# Mutating a minibinder against a DUF6924 protein

The surface covered by our 68-residue minibinder took in a greasy helix near the target's N-terminus, a charged loop, and neighboring loops bearing tyrosine, leucine and polar side chains. The target was a DUF6924 domain-containing protein from Bacteroidota, possibly just one domain of it. Every structure and binding verdict here came from computation, not experiment.

The target: MKRVILFLIVTVCFYSCNSHNDANNQSNKTASKNEMTKPNDTIIHLPDTKEVLVLRTDFSNDKQWDKICGLITQSVKELGFKPNVEFLSDTKYEGLKKERLLHRNKSYTHLYIFMIDSTTVNHNEHPILCIDLYDHPGESFRAIPSQMWNVENNLSNSNMDFEEFLNEADTDGIFRGLE

The starting binder: RRRKKLRKIVAFIQRRNPELRDLMEELMERLDPDELVEALREIAREFFDDPEDYDRIMRRLEKVEEDD

Folding the sequences together gives this model.
């Protein structure tokens, strides 16, 4: 289905881009993966998700995983707030450290993600790792599950930047609320 | 600051419509913020039938224009 809108958007690009760039804006295609099997050195592929990704990296305890996911999605009853997140539990990400995310496929759909790792599972407050992948890639803070609505809602609506939450975390690196 | 807000709107669109991913990157690179707001409105009208998703895009675009 050819959309007049696509032609319009391309036309706007054509008019706006009559300056310097030559026609080299669609590159990168599929270079396809030729090489493949270098474990740990390969580019990490994060799947597309409809909401902000919460990635499981510790698989030692399924009951704790289920509990922590439930704590994250629990809404504040009187206010009805909940985080807009999507959980991914796939063993191919077991043990993944945040530094490997800097070597992921170049996609701008994940501007930040959340990770439930062994620290989250084994700490009594279950602090979730929140990782910037856009403004300052690799910067991170932790947040307790009951605050994930605050983190996700304000980051996604651009009410707060990642750095503001990082600065509001307590001295142990855990964000427990704005106050 | 407008550009950061627009990047987040673009990411939402790319999550819902992976087929638009390359186009959205090109628009971000080529258009200034005012042009991008208008292009994103048109994309929302054409590609977003779910009223909740449509409203999330349009409200965020309105905030970019109201801007501090």

Each step mutated the incumbent, meaning the best design so far, and was judged against it.

## 1. E42Q

E42Q, when placed in the starting binder, seemed inconsequential for predicted binding. In the binder's third helix, glutamate and glutamine both rested against target I5, suggesting that this contact needed no charge. We kept the starting design.

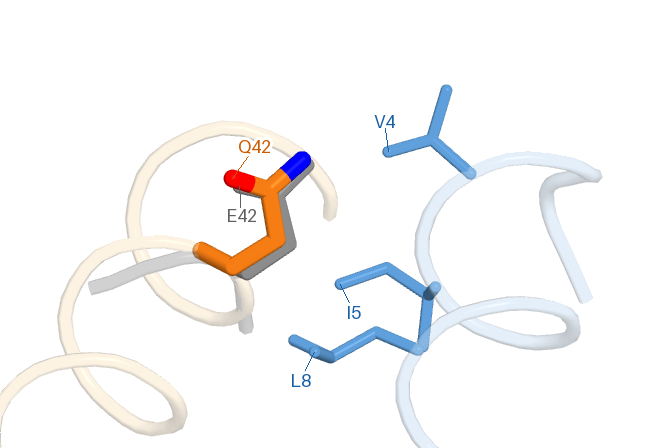
E42Q beside target V4, I5 and L8, with the old side chain gray, the new one orange and target residues blue. Each close-up shows one of several predicted models, with close polar atoms joined by dashes; some don't hold up in repeat predictions, and the text doesn't count them.

## 2. A11Y and R15Q

A11Y with R15Q was expected to weaken binding. Both sat in the binder's first helix. A11 had touched target L111, while R15 had lain along target T49, K50 and E51 and hydrogen-bonded to the backbone of T109. The variant could not be placed reliably, so crowding by tyrosine and the loss of arginine were both suspects. Neither mutation stayed.

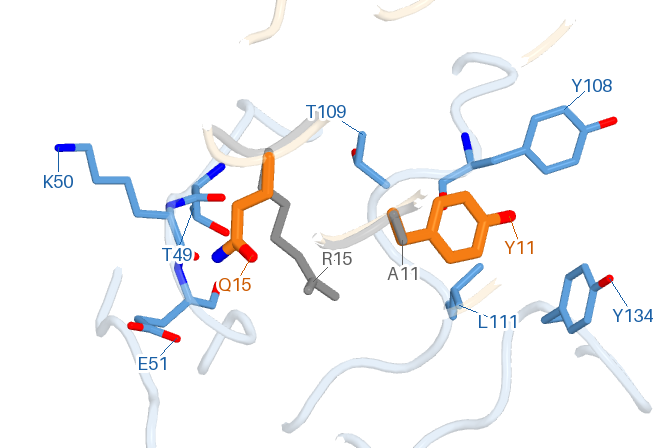
R15Q and A11Y, laid onto the earlier design's pose, with target T49, K50, E51, T109 and L111.

## 3. E35N and E46V

For predicted binding, E35N with E46V was neutral. In the third helix, position 35 went from no steady contact to grazing target S16. Position 46 traded a salt bridge with target R3 for a nonpolar contact with I5, perhaps an even exchange. The incumbent stood.

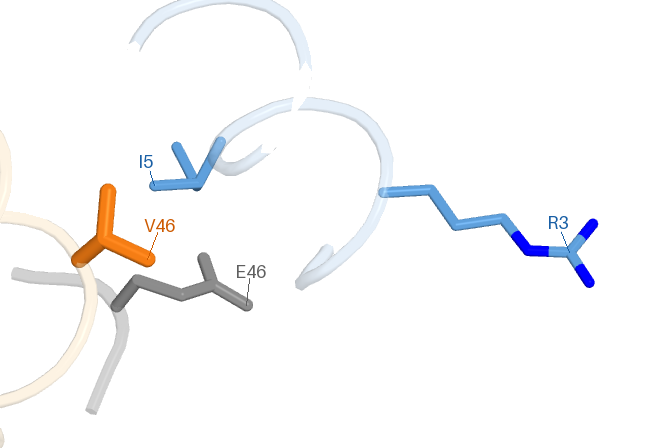
E46V with target R3 and I5.

## 4. L27I and P51I

L27I and P51I together had no real effect on modelled binding. In the second helix, L27 had leaned on target I9, whereas isoleucine only brushed V12. Position 51, in the fourth helix, made no lasting target contact either way. We kept neither.

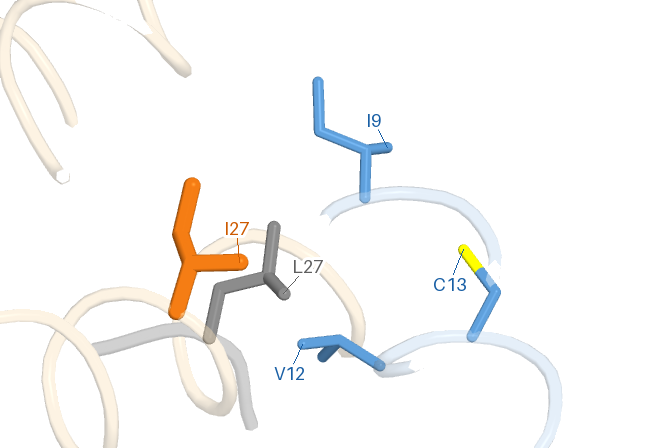
L27I with target I9, V12 and C13.

## 5. R15S and E35K

Basically, R15S with E35K pushed predicted binding downward. No dependable pose emerged, and the pair was dropped. E35 had held no steady contact, so the likelier cause was serine, too short to span the target's T49–E51 loop and reach T109 as arginine had. The pairing left that unproven.

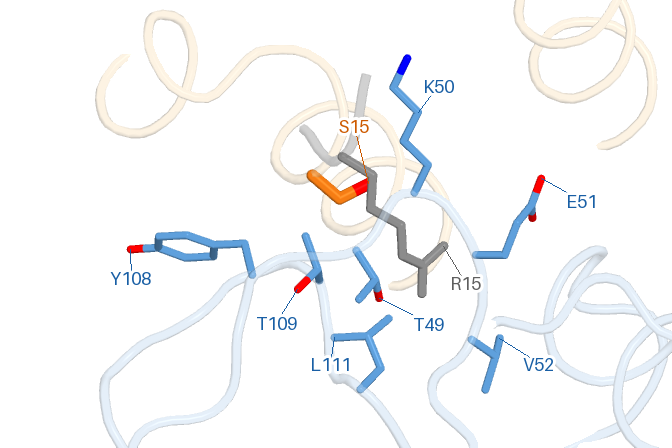
R15S with target T49, K50, E51 and T109.

## 6. L31Q

L31Q appeared to make little difference to computed binding. Neither side chain at this binder loop position engaged the target steadily, which probably explained the tolerance. The incumbent stayed.

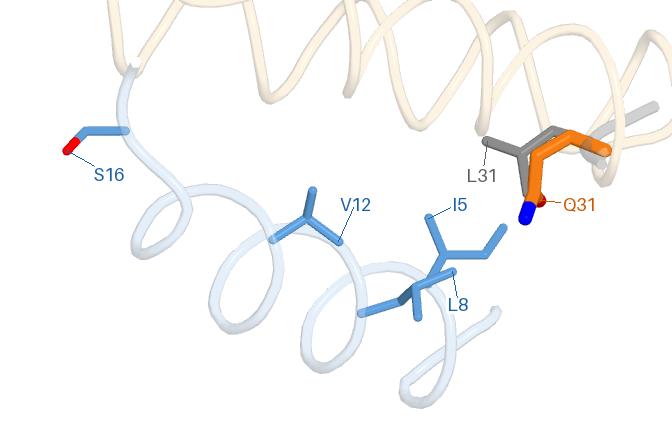
L31Q with target I5, L8, V12 and S16.

## 7. R7P and E25I

R7P with E25I was expected to improve binding, and the pair became the incumbent. In the first helix, R7 had contacted target L111 and Y134, and proline retained Y134. In the second, isoleucine kept the glutamate's contact with target Y108 and added K106.

The pose also shifted, bringing binder V10 and Q14 against Y108, with Q14 hydrogen-bonding to its backbone. Nonpolar company plausibly suited that aromatic ring, but neither mutation could take the credit alone.

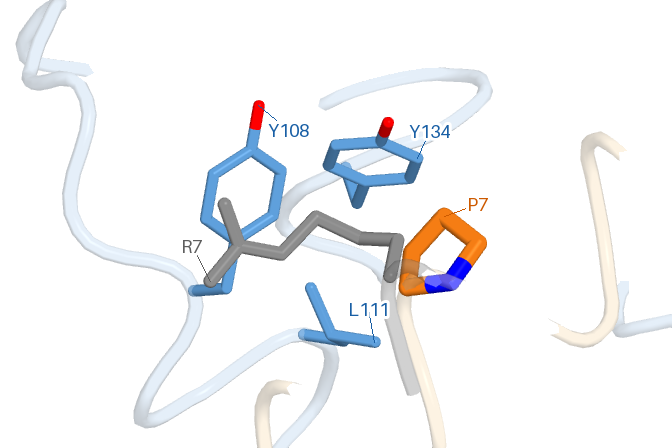
R7P with target Y108, L111 and Y134.

## 8. R16K

For binding to the target, R16K was predicted to be detrimental. From the first helix, arginine had touched target K50, hydrogen-bonded to its backbone and formed a salt bridge with E51. Lysine scarcely reached either. Salt bridges from binder K4 to target D135 and binder R56 to target E51 also disappeared.

Charge alone was apparently insufficient: arginine's broad guanidinium group can serve several partners at once. R16 stayed.

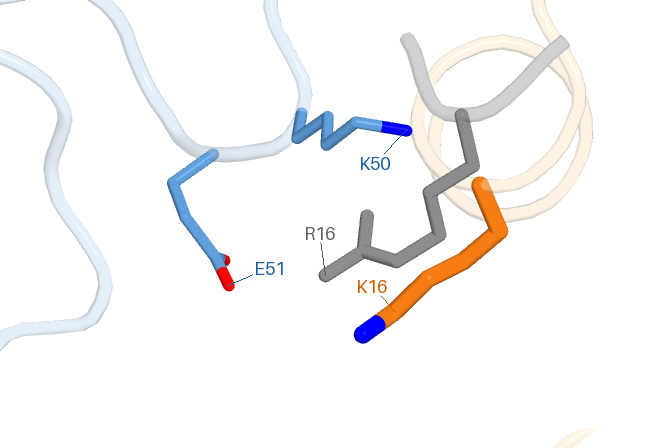
R16K with target K50 and E51.

## 9. I43V and R60L

I43V with R60L came out favorable in the predictions, and both were carried forward. Position 43, in the third helix, grazed target I9 before and after. In the fourth helix, R60 had touched target S156 and hydrogen-bonded to its backbone, while leucine settled against N157.

Binder R56 and K63 gained hydrogen bonds to target N157, and binder Q14 to T109. Meanwhile, binder K4 and R56 lost salt bridges and R15 lost its bond to the target's T109 backbone. Leucine may have made room around N157, though its contribution was not isolated.

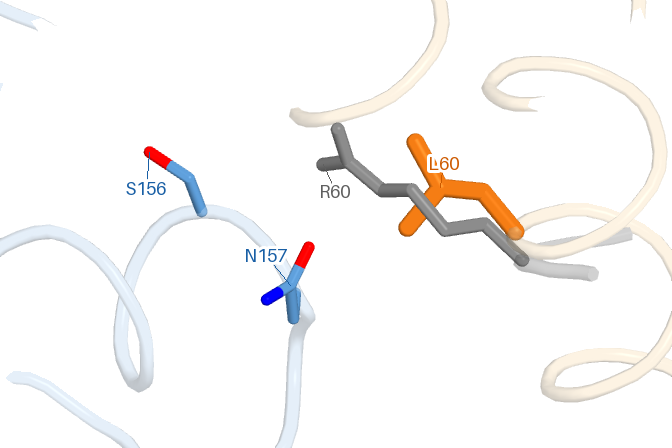
R60L with target S156 and N157.

## 10. R21K

Basically, R21K moved predicted binding upward, and it joined the incumbent. Both side chains made a salt bridge from the second helix to target D48, and binder Q14 lost a hydrogen bond to target T109. The contacts did not explain the gain.

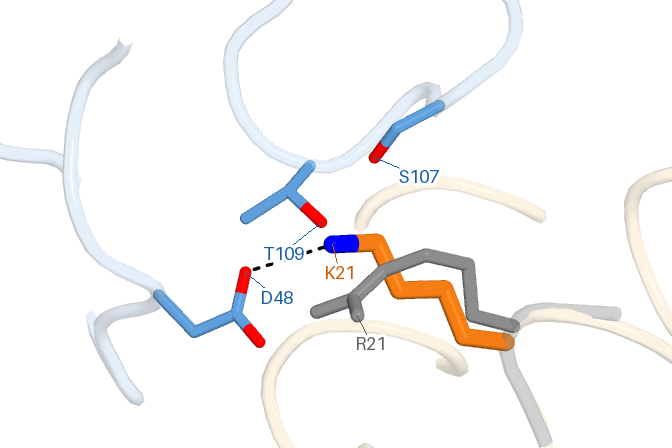
R21K with target D48, S107 and T109.

## 11. R16K and V43I

R16K with V43I seemed unfavorable to modelled binding, and we discarded it. Lysine held the salt bridge to target E51 but lost the hydrogen bond to K50's backbone. V43 had rested against target I9 in this incumbent, and isoleucine made no stable contact. The result echoed step 8, although either mutation could have contributed.

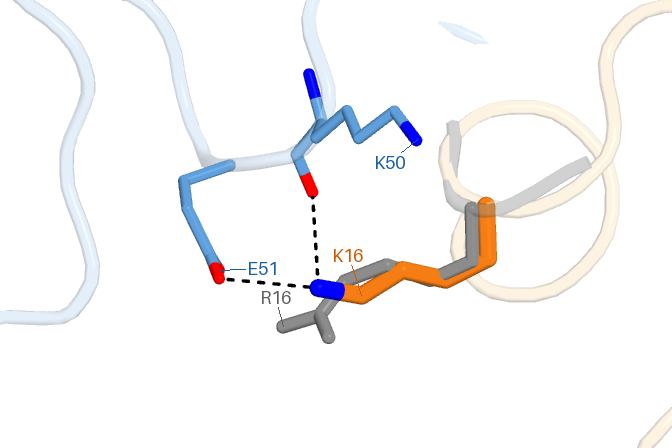
R16K with target K50 and E51.

## 12. E42Q

E42Q, tried in this newer background, was expected to leave binding as it was. The side chain switched from target I9 to I5. Binder R16 gained contact with target K50, while binder E35 and F47 lost target M1 and C13, respectively. Again the charge looked dispensable, and the incumbent was unchanged.

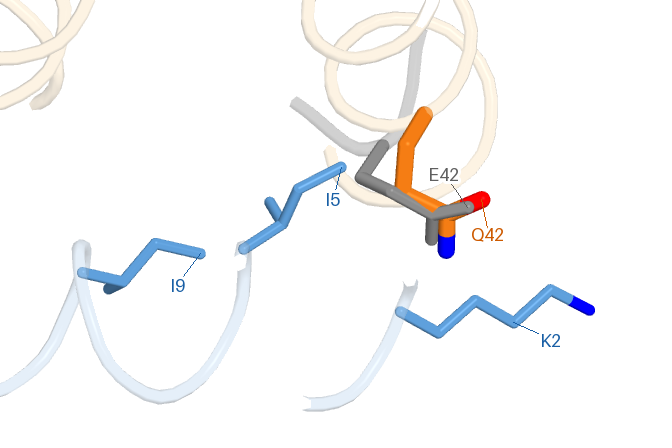
E42Q with target K2, I5 and I9.

## 13. R15M

For predicted binding, R15M was severely detrimental. In this incumbent, arginine had touched target T49, K50, E51 and T109 and hydrogen-bonded to the T109 backbone. Methionine retained only E51. Binder K8 and I25 also lost target L155 and K106, and new contacts with target I5 and L8 did not compensate.

Methionine is long but has no charge or side-chain hydrogen-bond donor. This lone mutation therefore suggested that arginine's polar head mattered, and R15 stayed.

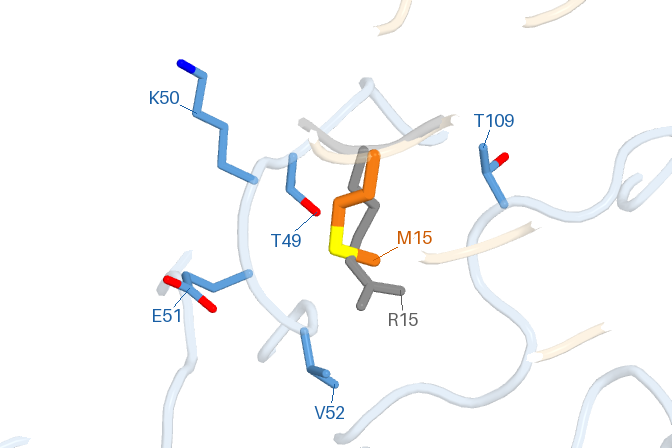
R15M with target T49, K50, E51 and T109.

## 14. P7M and R15I

P7M with R15I was strongly unfavorable in the model, and was rejected. P7 had nestled against target L111 and Y134, and R15 had linked the T49–E51 loop to T109. The variant's placement was too uncertain to read contacts from. Losing arginine fitted the earlier results, but P7M's share remained unknown.

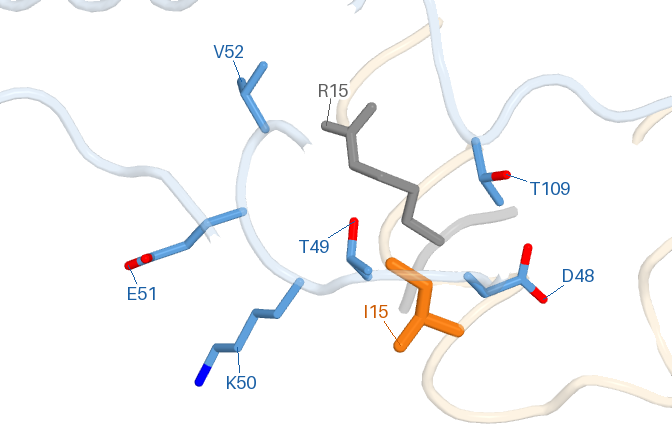
R15I with target T49, K50, E51 and T109.

## 15. P18R

Basically, P18R took predicted binding nowhere. In the second helix, proline had only skimmed target D48, whereas arginine lay against it and formed a salt bridge. Binder Q14 also regained a hydrogen bond to target T109. With binder K21 already pairing with D48, another positive charge may have added little. We kept proline.

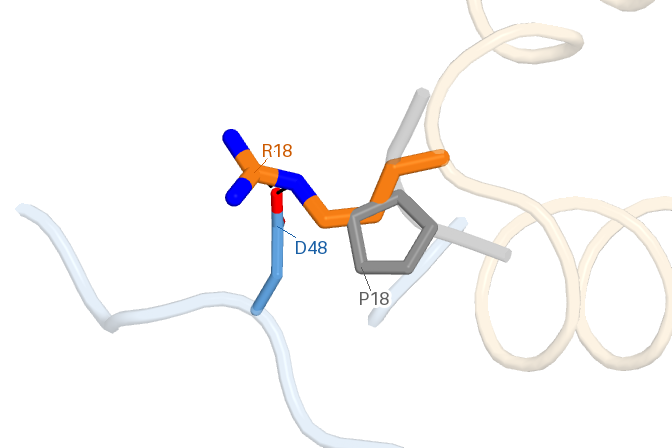
P18R with target D48.

## 16. K21Q

K21Q seemed to matter little for computed binding. Glutamine replaced the salt bridge to target D48 with hydrogen bonds to D48 and T109. Binder Q14 also bonded to T109, and binder P18 closed in on D48. A neutral donor could apparently stand in for the charge, but K21 remained.

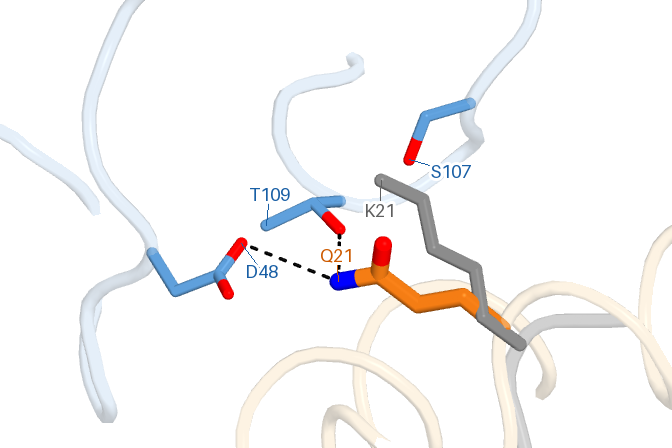
K21Q with target D48, S107 and T109.

## 17. M28W

M28W was expected to weaken binding. In the second helix, methionine had lain against target Y108. Tryptophan kept that contact and added a hydrogen bond, and binder A11 gained contact with target T109. Those additions did not account for the decline, though the rigid ring may have fitted less comfortably. M28 stayed.

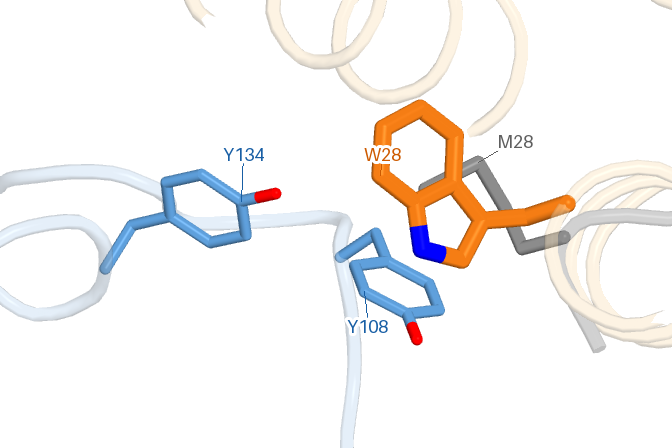
M28W with target Y108 and Y134.

## 18. R56K

For binding to the target, R56K was predicted to be beneficial, and we kept it. In the fourth helix, arginine had hydrogen-bonded to target N157, which lysine merely brushed. Binder Q14 gained a hydrogen bond to target T109, and binder A39 met target I5. Any benefit may thus have been indirect.

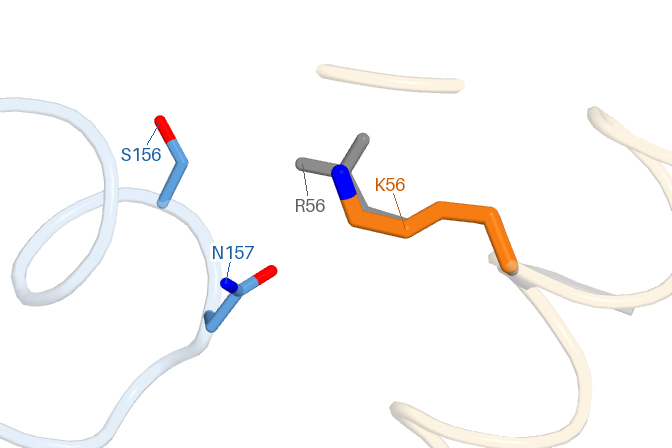
R56K with target S156 and N157.

## What the target wants

The best design overall carried R7P, R21K, E25I, I43V, R56K and R60L. Its predicted binding was far better than the start's, and its interface was modelled with confidence.

Its sequence: RRRKKLPKIVAFIQRRNPELKDLMIELMERLDPDELVEALREVAREFFDDPEDYDKIMRLLEKVEEDD

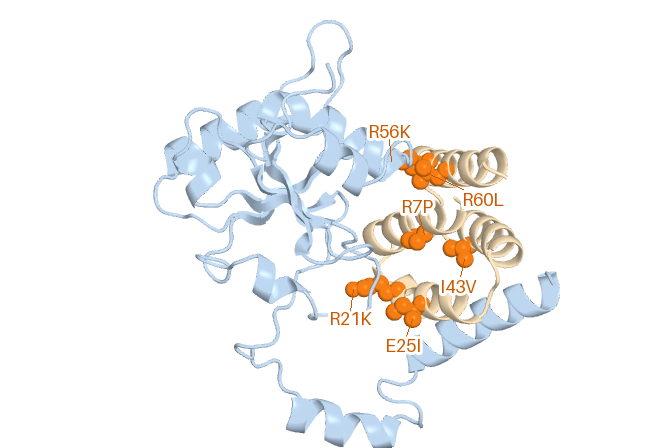
The final complex, with the target pale blue, the binder pale orange and side chains that differ from the start as orange spheres.

The predictions favored a first helix with arginine at binder positions 15 and 16, against the target's T49–E51 loop. The case was clearest for R15M and R16K, each tested alone. That helix also supplied K8, which paired with target D161 and bonded to the L155 and M160 backbones, and Q14, which bonded to target Y108 and T109. Neither was varied.

Compact or flexible nonpolar side chains appeared to suit the aromatic patch, with binder V10, I25 and M28 around target Y108, and P7 and A11 against target L111. Binder L23, L27, A39 and F47 covered the target's greasy helix, where changes at binder positions 27, 42 and 46 were tolerated without gain.

Near target D48, the models preferred lysine to arginine at binder position 21, with glutamine about as good as lysine. Near target N157, they favored lysine at binder position 56 and leucine at 60, the latter tested only alongside V43.

Above all, the predictions argued against replacing binder R15 or R16, putting tryptophan at position 28, or assuming that an extra hydrogen bond or salt bridge would make a better design.